Side-chain swaps in a minibinder against a hemerythrin-like protein

The target, a hemerythrin-like domain-containing protein from Burkholderiales: MMTLSWSDSLTLGVPVLDRMHREFVQRLARVQDADNEHLEPAWRALVEHAAEVFGAEDEWMQATGHAGAASHRSKHHVVLEVMREGLLQAGEGRLLQVREMARQLGSWFVHHVQTLDAALALHLRNTGVDQADSARQVTSSHGPPERILQPVP

The starting design, a 65-residue minibinder: MARYKKLGEELIEILKKEIDLKEIILLYALFIAAFSKRDKDVQEYIKEFFKEMRKEYDKIMKEKQ

Modelled complex:
Amino acid sequence: MMTLSWSDSLTLGVPVLDRMHREFVQRLARVQDADNEHLEPAWRALVEHAAEVFGAEDEWMQATGHAGAASHRSKHHVVLEVMREGLLQAGEGRLLQVREMARQLGSWFVHHVQTLDAALALHLRNTGVDQADSARQVTSSHGPPERILQPVP
Amino acid sequence: MARYKKLGEELIEILKKEIDLKEIILLYALFIAAFSKRDKDVQEYIKEFFKEMRKEYDKIMKEKQ
């Protein structure tokens, strides 16, 4: 495949999730296609997007009382910290390490979407209406909700 | 505490509770990709971390009987 591409196996049926996950795949593909000169900025863009995706998912899990929230969030934290280490290594010129991280990240992302994010998507569909009031209370103690309510890219 | 040690401890705690062993293997692979070729101190930690991960993995496989 010329670049990583979106496939139906990654579609969860929640438009905001599918949009964020598609962008993750696109940014990871840009990392995989980047030459050495462009690798660091491509990786940085991926890290920034990953922080947005994981942050939004973590907020939704907290706001809706998802039973798997703590476990799911802890995995996001590990992956994001690994990605931030990759950014430091890119700045140090350790580009082969960054490319290895990108390869492993792709394998992890596909599995993670198909398992934990699939469970989250099901949870959001099945409890979203009844969780609106509970989510509002949790959101006020946590702060404003993330950009999930913004339709702009 | 050094970032890799804190993260390694988080991975051990995840493994203790995790049902999906493929997720753990993939998280471990990411951790190793990030840290396995850093300073000698990091490499020493990775050796001990691997021993502990294997120990917890063996417990889980036994408990899944």

The site lay mainly on the target's helices. A hydrophobic patch of Val78, Val79, Val82, Met101, Leu105 and Trp108 was bordered by Lys75, Glu81, Glu85, His111 and His112. The binder's second helix lay across this patch, with its first helix alongside. All structures and binding outcomes here were computed rather than measured.

The first design, R3A+E10L+L30A+F31A, made the modelled interaction far weaker, with no reliable pose. The binder's Leu30 had sat among the target's Val79, Val82, Gln104, Leu105 and Trp108, so alanine probably left a cavity. The swaps also removed Arg3's salt bridges to target Glu81 and Glu85 and Glu10's hydrogen bond to target His77.

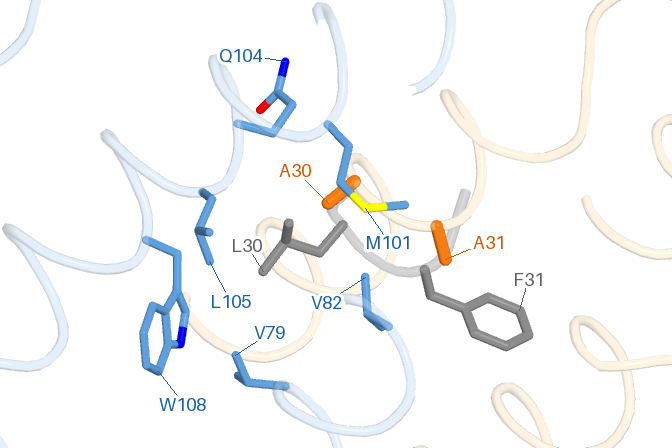
L30A and F31A near target Val82, Leu105 and Trp108, with old side chains gray, new ones orange and target residues blue. Dashes in these pictures mark polar contacts in a single prediction; some don't hold up in repeat predictions, and the text doesn't count them.

With R3M+K22S+A33F+R38Q, predicted affinity fell sharply and the binder could not be placed with confidence. Both of its arginines had paired with target Glu85, and neither replacement was charged. Phenylalanine may also have been too bulky where Ala33 had rested on target Glu100 and Met101.

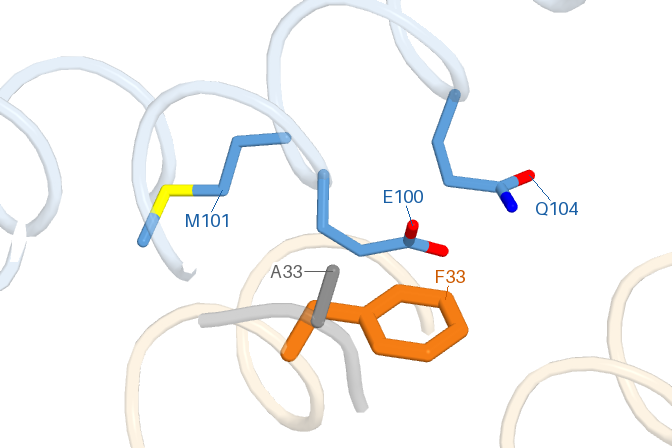
A33F, laid onto the earlier pose, near target Glu100, Met101 and Gln104.

I14Q+E18Y+K22Y+A34M left the modelled interaction much weaker and the pose uncertain. The binder's Ile14 had packed against target Ser74 and Lys75, and Glu18 had formed a salt bridge with that lysine. Ala34 had fitted against target Val82 and Met101 while its backbone hydrogen-bonded to Gln89, an approach perhaps too close for methionine.

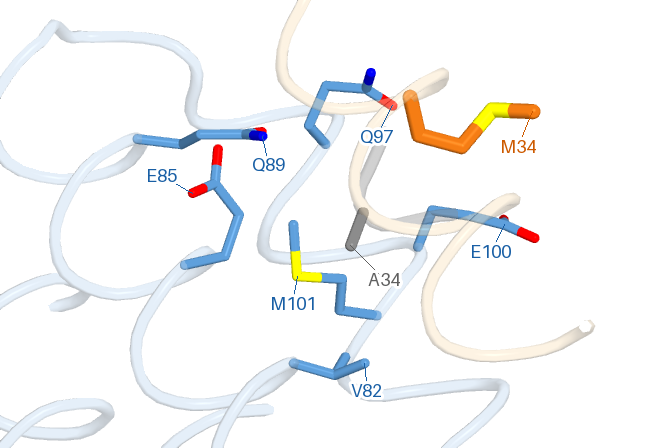
A34M, laid onto the earlier pose, near target Val82, Gln89 and Met101.

For E10K+D20V+A34L+R38S, predicted affinity fell steeply, again without a dependable pose. Valine could not keep binder Asp20's hydrogen bond to target His111, serine could not keep Arg38's salt bridge, and leucine may have crowded position 34.

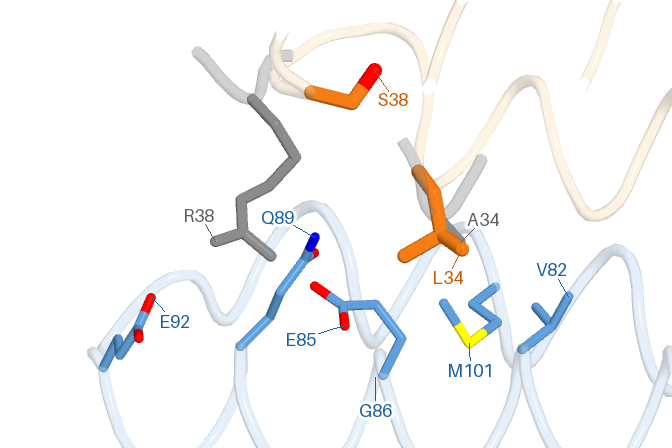
A34L and R38S near target Val82, Glu85, Gln89 and Met101.

The modelled interaction became far weaker with L7M+D20E+F31E+K37E, and no trustworthy complex emerged. The binder's Leu7 had lain against target Val78 and Glu81, and Lys37 against Gln97, with a backbone hydrogen bond to Arg94. Replacing Phe31, which only grazed target Val82, with glutamate brought a charge near the hydrophobic patch and may have disturbed the binder's own packing.

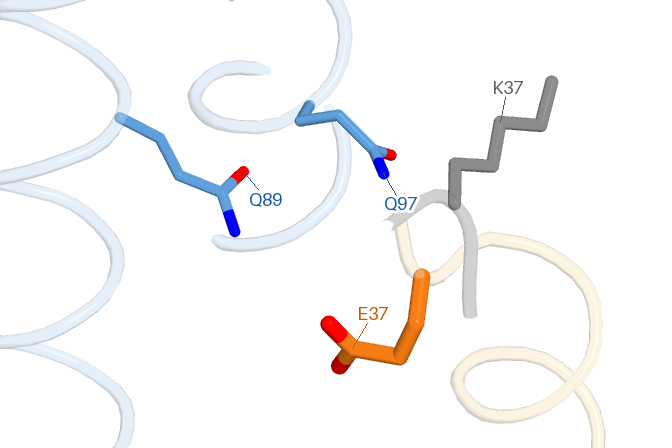
K37E, laid onto the earlier pose, near target Gln89 and Gln97.

L30F+F35L lowered predicted affinity. The binder's Phe30 reached target Met83 and Met101 but lost Leu30's contact with Trp108. Leu35 made no lasting contact where Phe35 had leaned on target Glu85, although binder Tyr4 now packed against and hydrogen-bonded to that glutamate. Either swap could have caused the decline.

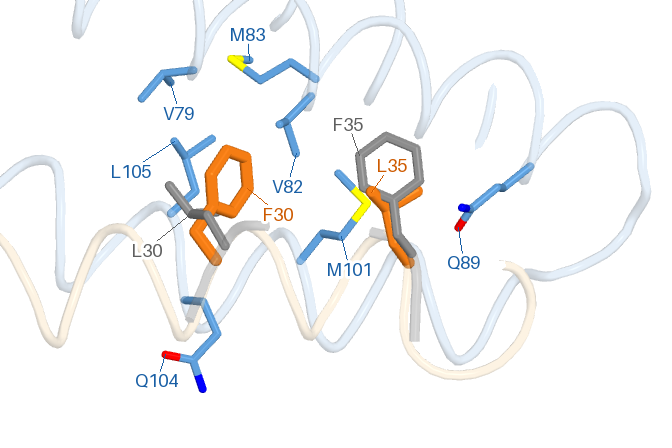
L30F and F35L near target Val82, Met83, Gln89 and Met101.

After I14E+A34Q, the modelled interaction was much weaker, with no settled pose. Both swaps put polar groups where nonpolar side chains had packed, against target Ser74 and Lys75 at position 14 and Val82 and Met101 at position 34. Glutamine was also much larger than alanine.

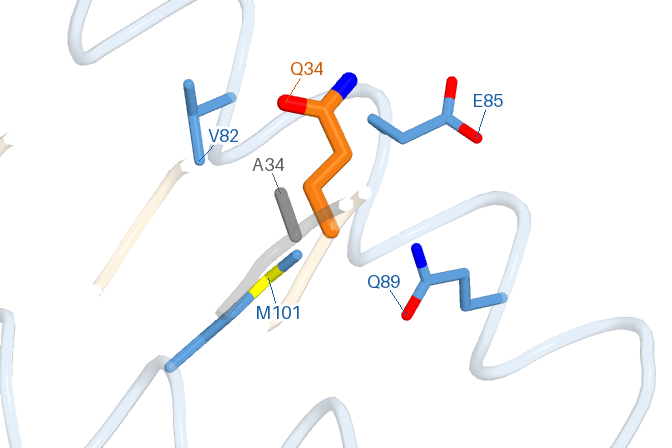
A34Q near target Val82, Glu85, Gln89 and Met101.

Predicted affinity fell far with I14R+D20I+E23L+R38F, and the binder's placement was unresolved. Its Glu23 had sat against target Lys75 and His111 and hydrogen-bonded to Trp108, which leucine's side chain could not do. Arginine at 14 would also have brought a like charge near Lys75, while Asp20's hydrogen bond and Arg38's salt bridge were removed.

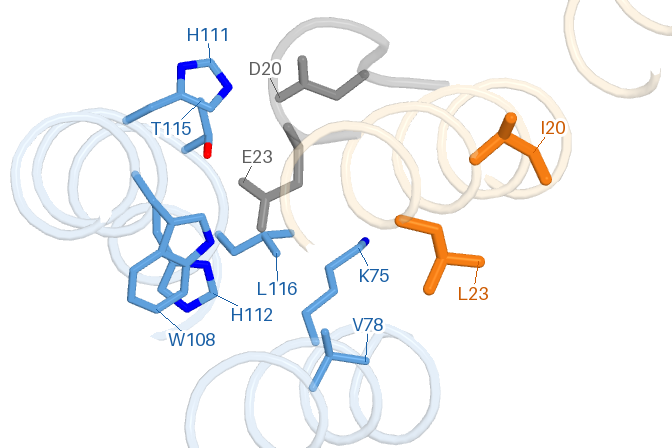
E23L and D20I, laid onto the earlier pose, near target Lys75, Trp108 and His111.

L21P+D41E strengthened the modelled interaction and became the best design so far. Neither position touched the target steadily before or after, and binder Leu11 lost its contact with target Val78, so the contacts did not explain the gain. Proline often suits a helix's first turn and may have steadied the start of the second helix.

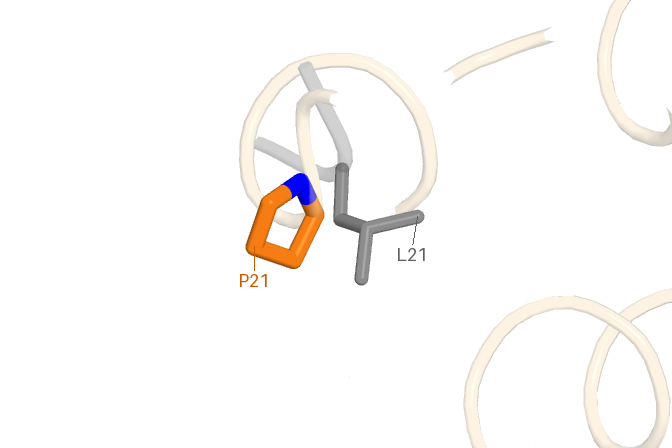
L21P, with no target residue close enough to be drawn.

On that background, R3L+K5E+I14M+A29N raised predicted affinity, and all four swaps were carried forward. The binder's Leu3 packed against target Glu81 in place of Arg3's salt bridge to Glu85. Met14 kept target Ser74 and Lys75 but lost Val78, Asn29 stayed against Gln104, and position 5 remained out of contact. Elsewhere, binder Glu23 gained packing on Trp108 and a hydrogen bond to His112, and Leu27 gained Lys75, while Leu30 lost Trp108. The better seating of Glu23 may have helped, but no swap could be credited alone.

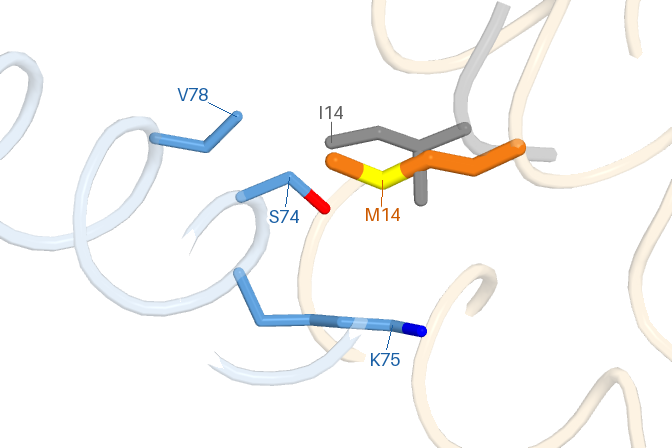
I14M near target Ser74, Lys75 and Val78.

With L3N+E23D+F35N+R38K, the modelled interaction became far weaker than in the best design so far. The binder's Asp23 formed a salt bridge with target Lys75 but lost the hydrogen bonds to Trp108 and His112, probably because it was shorter. Asn3 and Asn35 gave up the packing on target Glu81 and Glu85, respectively, while Lys38 preserved the salt bridge to Glu85.

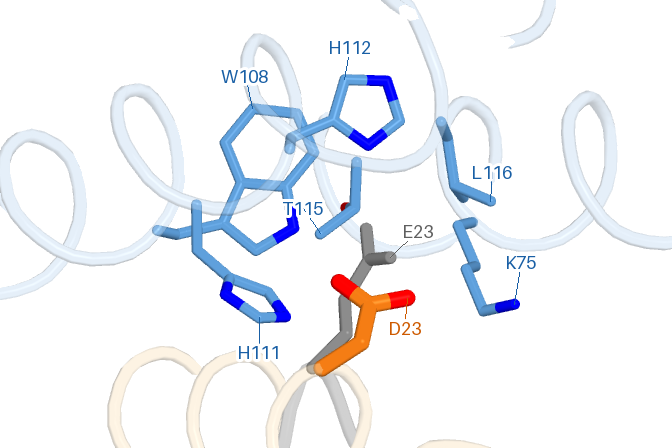
E23D near target Lys75, Trp108, His111 and His112.

E10K+K22E+L30F+A34G left predicted affinity about the same and was not kept. The binder's Phe30 added target Trp43 and Met83 to its neighbors, Lys10 packed against His77 and Val78, and Glu22 stayed on His111. Gly34 only brushed the surface, losing the backbone hydrogen bond to Gln89. Binder Ala33 gained a backbone bond to target Gln97, but Lys37 lost its own to Arg94. Gains and losses may have cancelled, and the pocket evidently could accommodate phenylalanine.

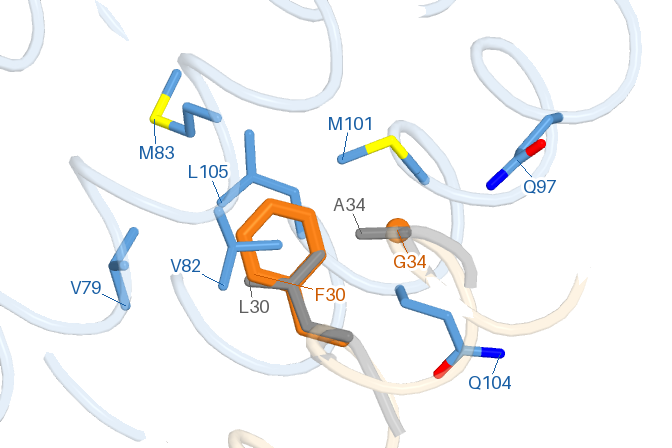
L30F and A34G near target Val82, Met83, Gln97 and Met101.

L7F+E18R+E23I+K37P brought a large fall in predicted affinity and no credible pose. Arginine replaced the binder glutamate that had paired with target Lys75, likely turning attraction into repulsion. Isoleucine could not supply Glu23's hydrogen bonds, and proline may have distorted the loop that bonded to target Arg94.

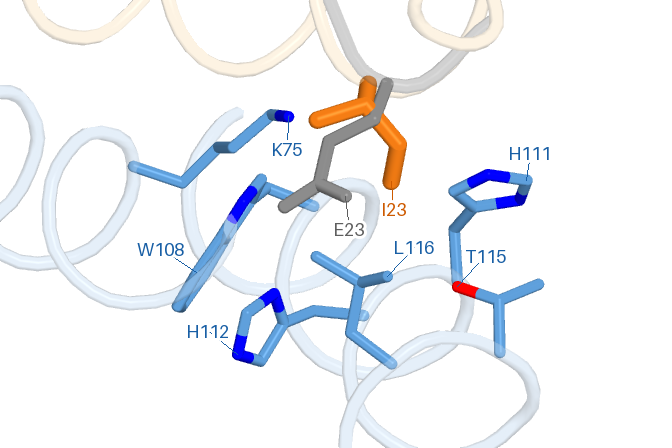
E23I, laid onto the earlier pose, near target Lys75, Trp108 and His112.

The modelled interaction weakened with E10D+K22R+E23V+L26N. The binder's Val23 packed against target Lys75, His111 and Leu116, but both hydrogen bonds were gone. Asn26 kept only Trp108 where Leu26 had also covered Ser107 and His111, and Arg22 scarcely reached His111. Asp10 was as peripheral as Glu10, so the losses around the target's aromatic rings seemed the likelier cause.

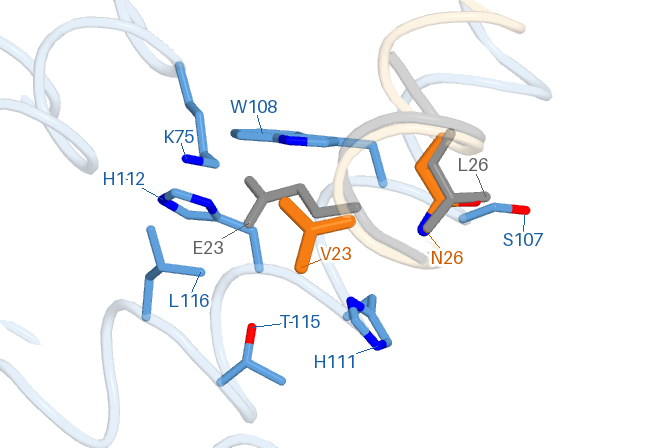
E23V and L26N near target Lys75, Trp108, His111 and His112.

Predicted affinity rose with E10I+I19P+I24V+M53F, which became the best design so far. Direct contacts were faint: binder Ile10 skimmed target Ser74, His77 and Val78, Phe53 brushed Ile148, and Pro19 and Val24 had no steady partner. Elsewhere, binder Glu18 gained a hydrogen bond to target Ser71 and Arg38 packed against Gln89. The swaps may have acted indirectly, through the binder's shape.

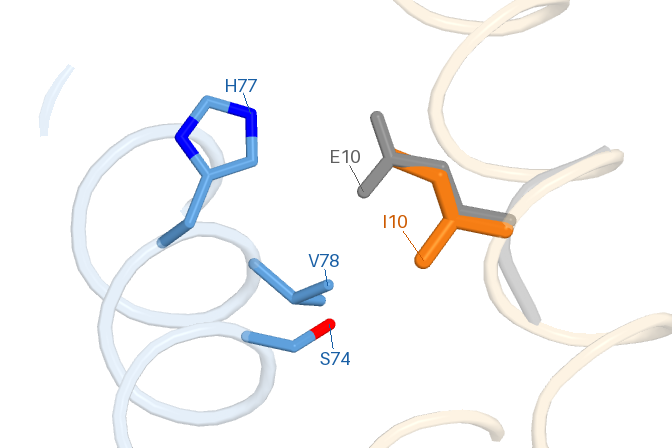
E10I, with the old binder laid onto the new pose, near target Ser74, His77 and Val78.

F31Q+A34V+Q43K+F50Y made the modelled interaction far weaker and left the pose in doubt. Branched valine may have crowded the close fit of binder Ala34 against target Met101. The other swaps made Phe31 polar and altered the binder's contacts with the target's C-terminal tail, where Gln43 had lain against Pro153 and Phe50 against Gln150 and Pro151.

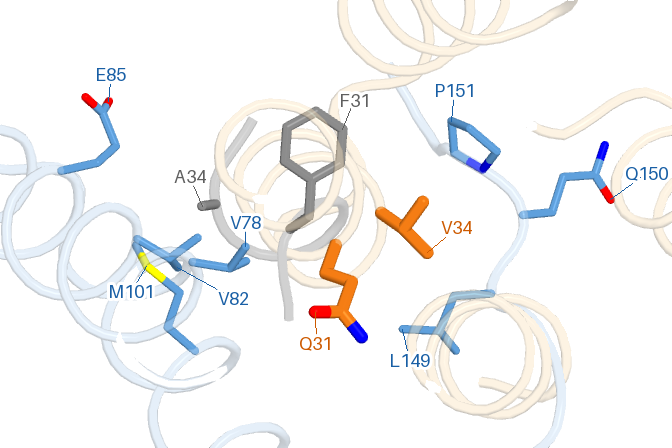
A34V and F31Q, laid onto the earlier pose, near target Val82, Met101 and Pro151.

The best design overall carried R3L+K5E+E10I+I14M+I19P+L21P+I24V+A29N+D41E+M53F. Its predicted affinity was far above that of the start, and its interface was modelled with confidence.

The final sequence: MALYEKLGEILIEMLKKEPDPKEVILLYNLFIAAFSKRDKEVQEYIKEFFKEFRKEYDKIMKEKQ

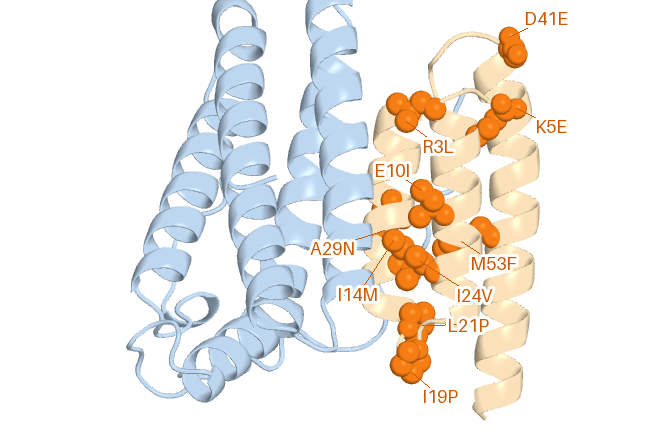
The final complex, with the target pale blue, the binder pale orange and side chains that differ from the start as orange spheres.

The predictions favored a hydrophobic second helix, with binder Leu26 and Leu27 against target Trp108 and a large nonpolar residue at 30 among Val79, Val82, Met101 and Leu105. They favored small residues at binder positions 33 and 34, and nonpolar ones at 3, 7, 14 and 35 along the edge. The preferred polar anchors were binder Glu23, long enough to bond to target Trp108 and His112, Glu18 opposite Lys75, and Arg38 opposite Glu85. The final model also held the target's tail, with binder Tyr28 and Asn29 bonding to its backbone and Ile25, Ile32, Ile46, Phe50 and Tyr57 packing against it.

The predictions disfavored designs with anything larger than alanine at 34, a polar or charged residue at 14, or a shorter or nonpolar replacement for Glu23. Since every swap came with others, these preferences remain inferences from recurring patterns.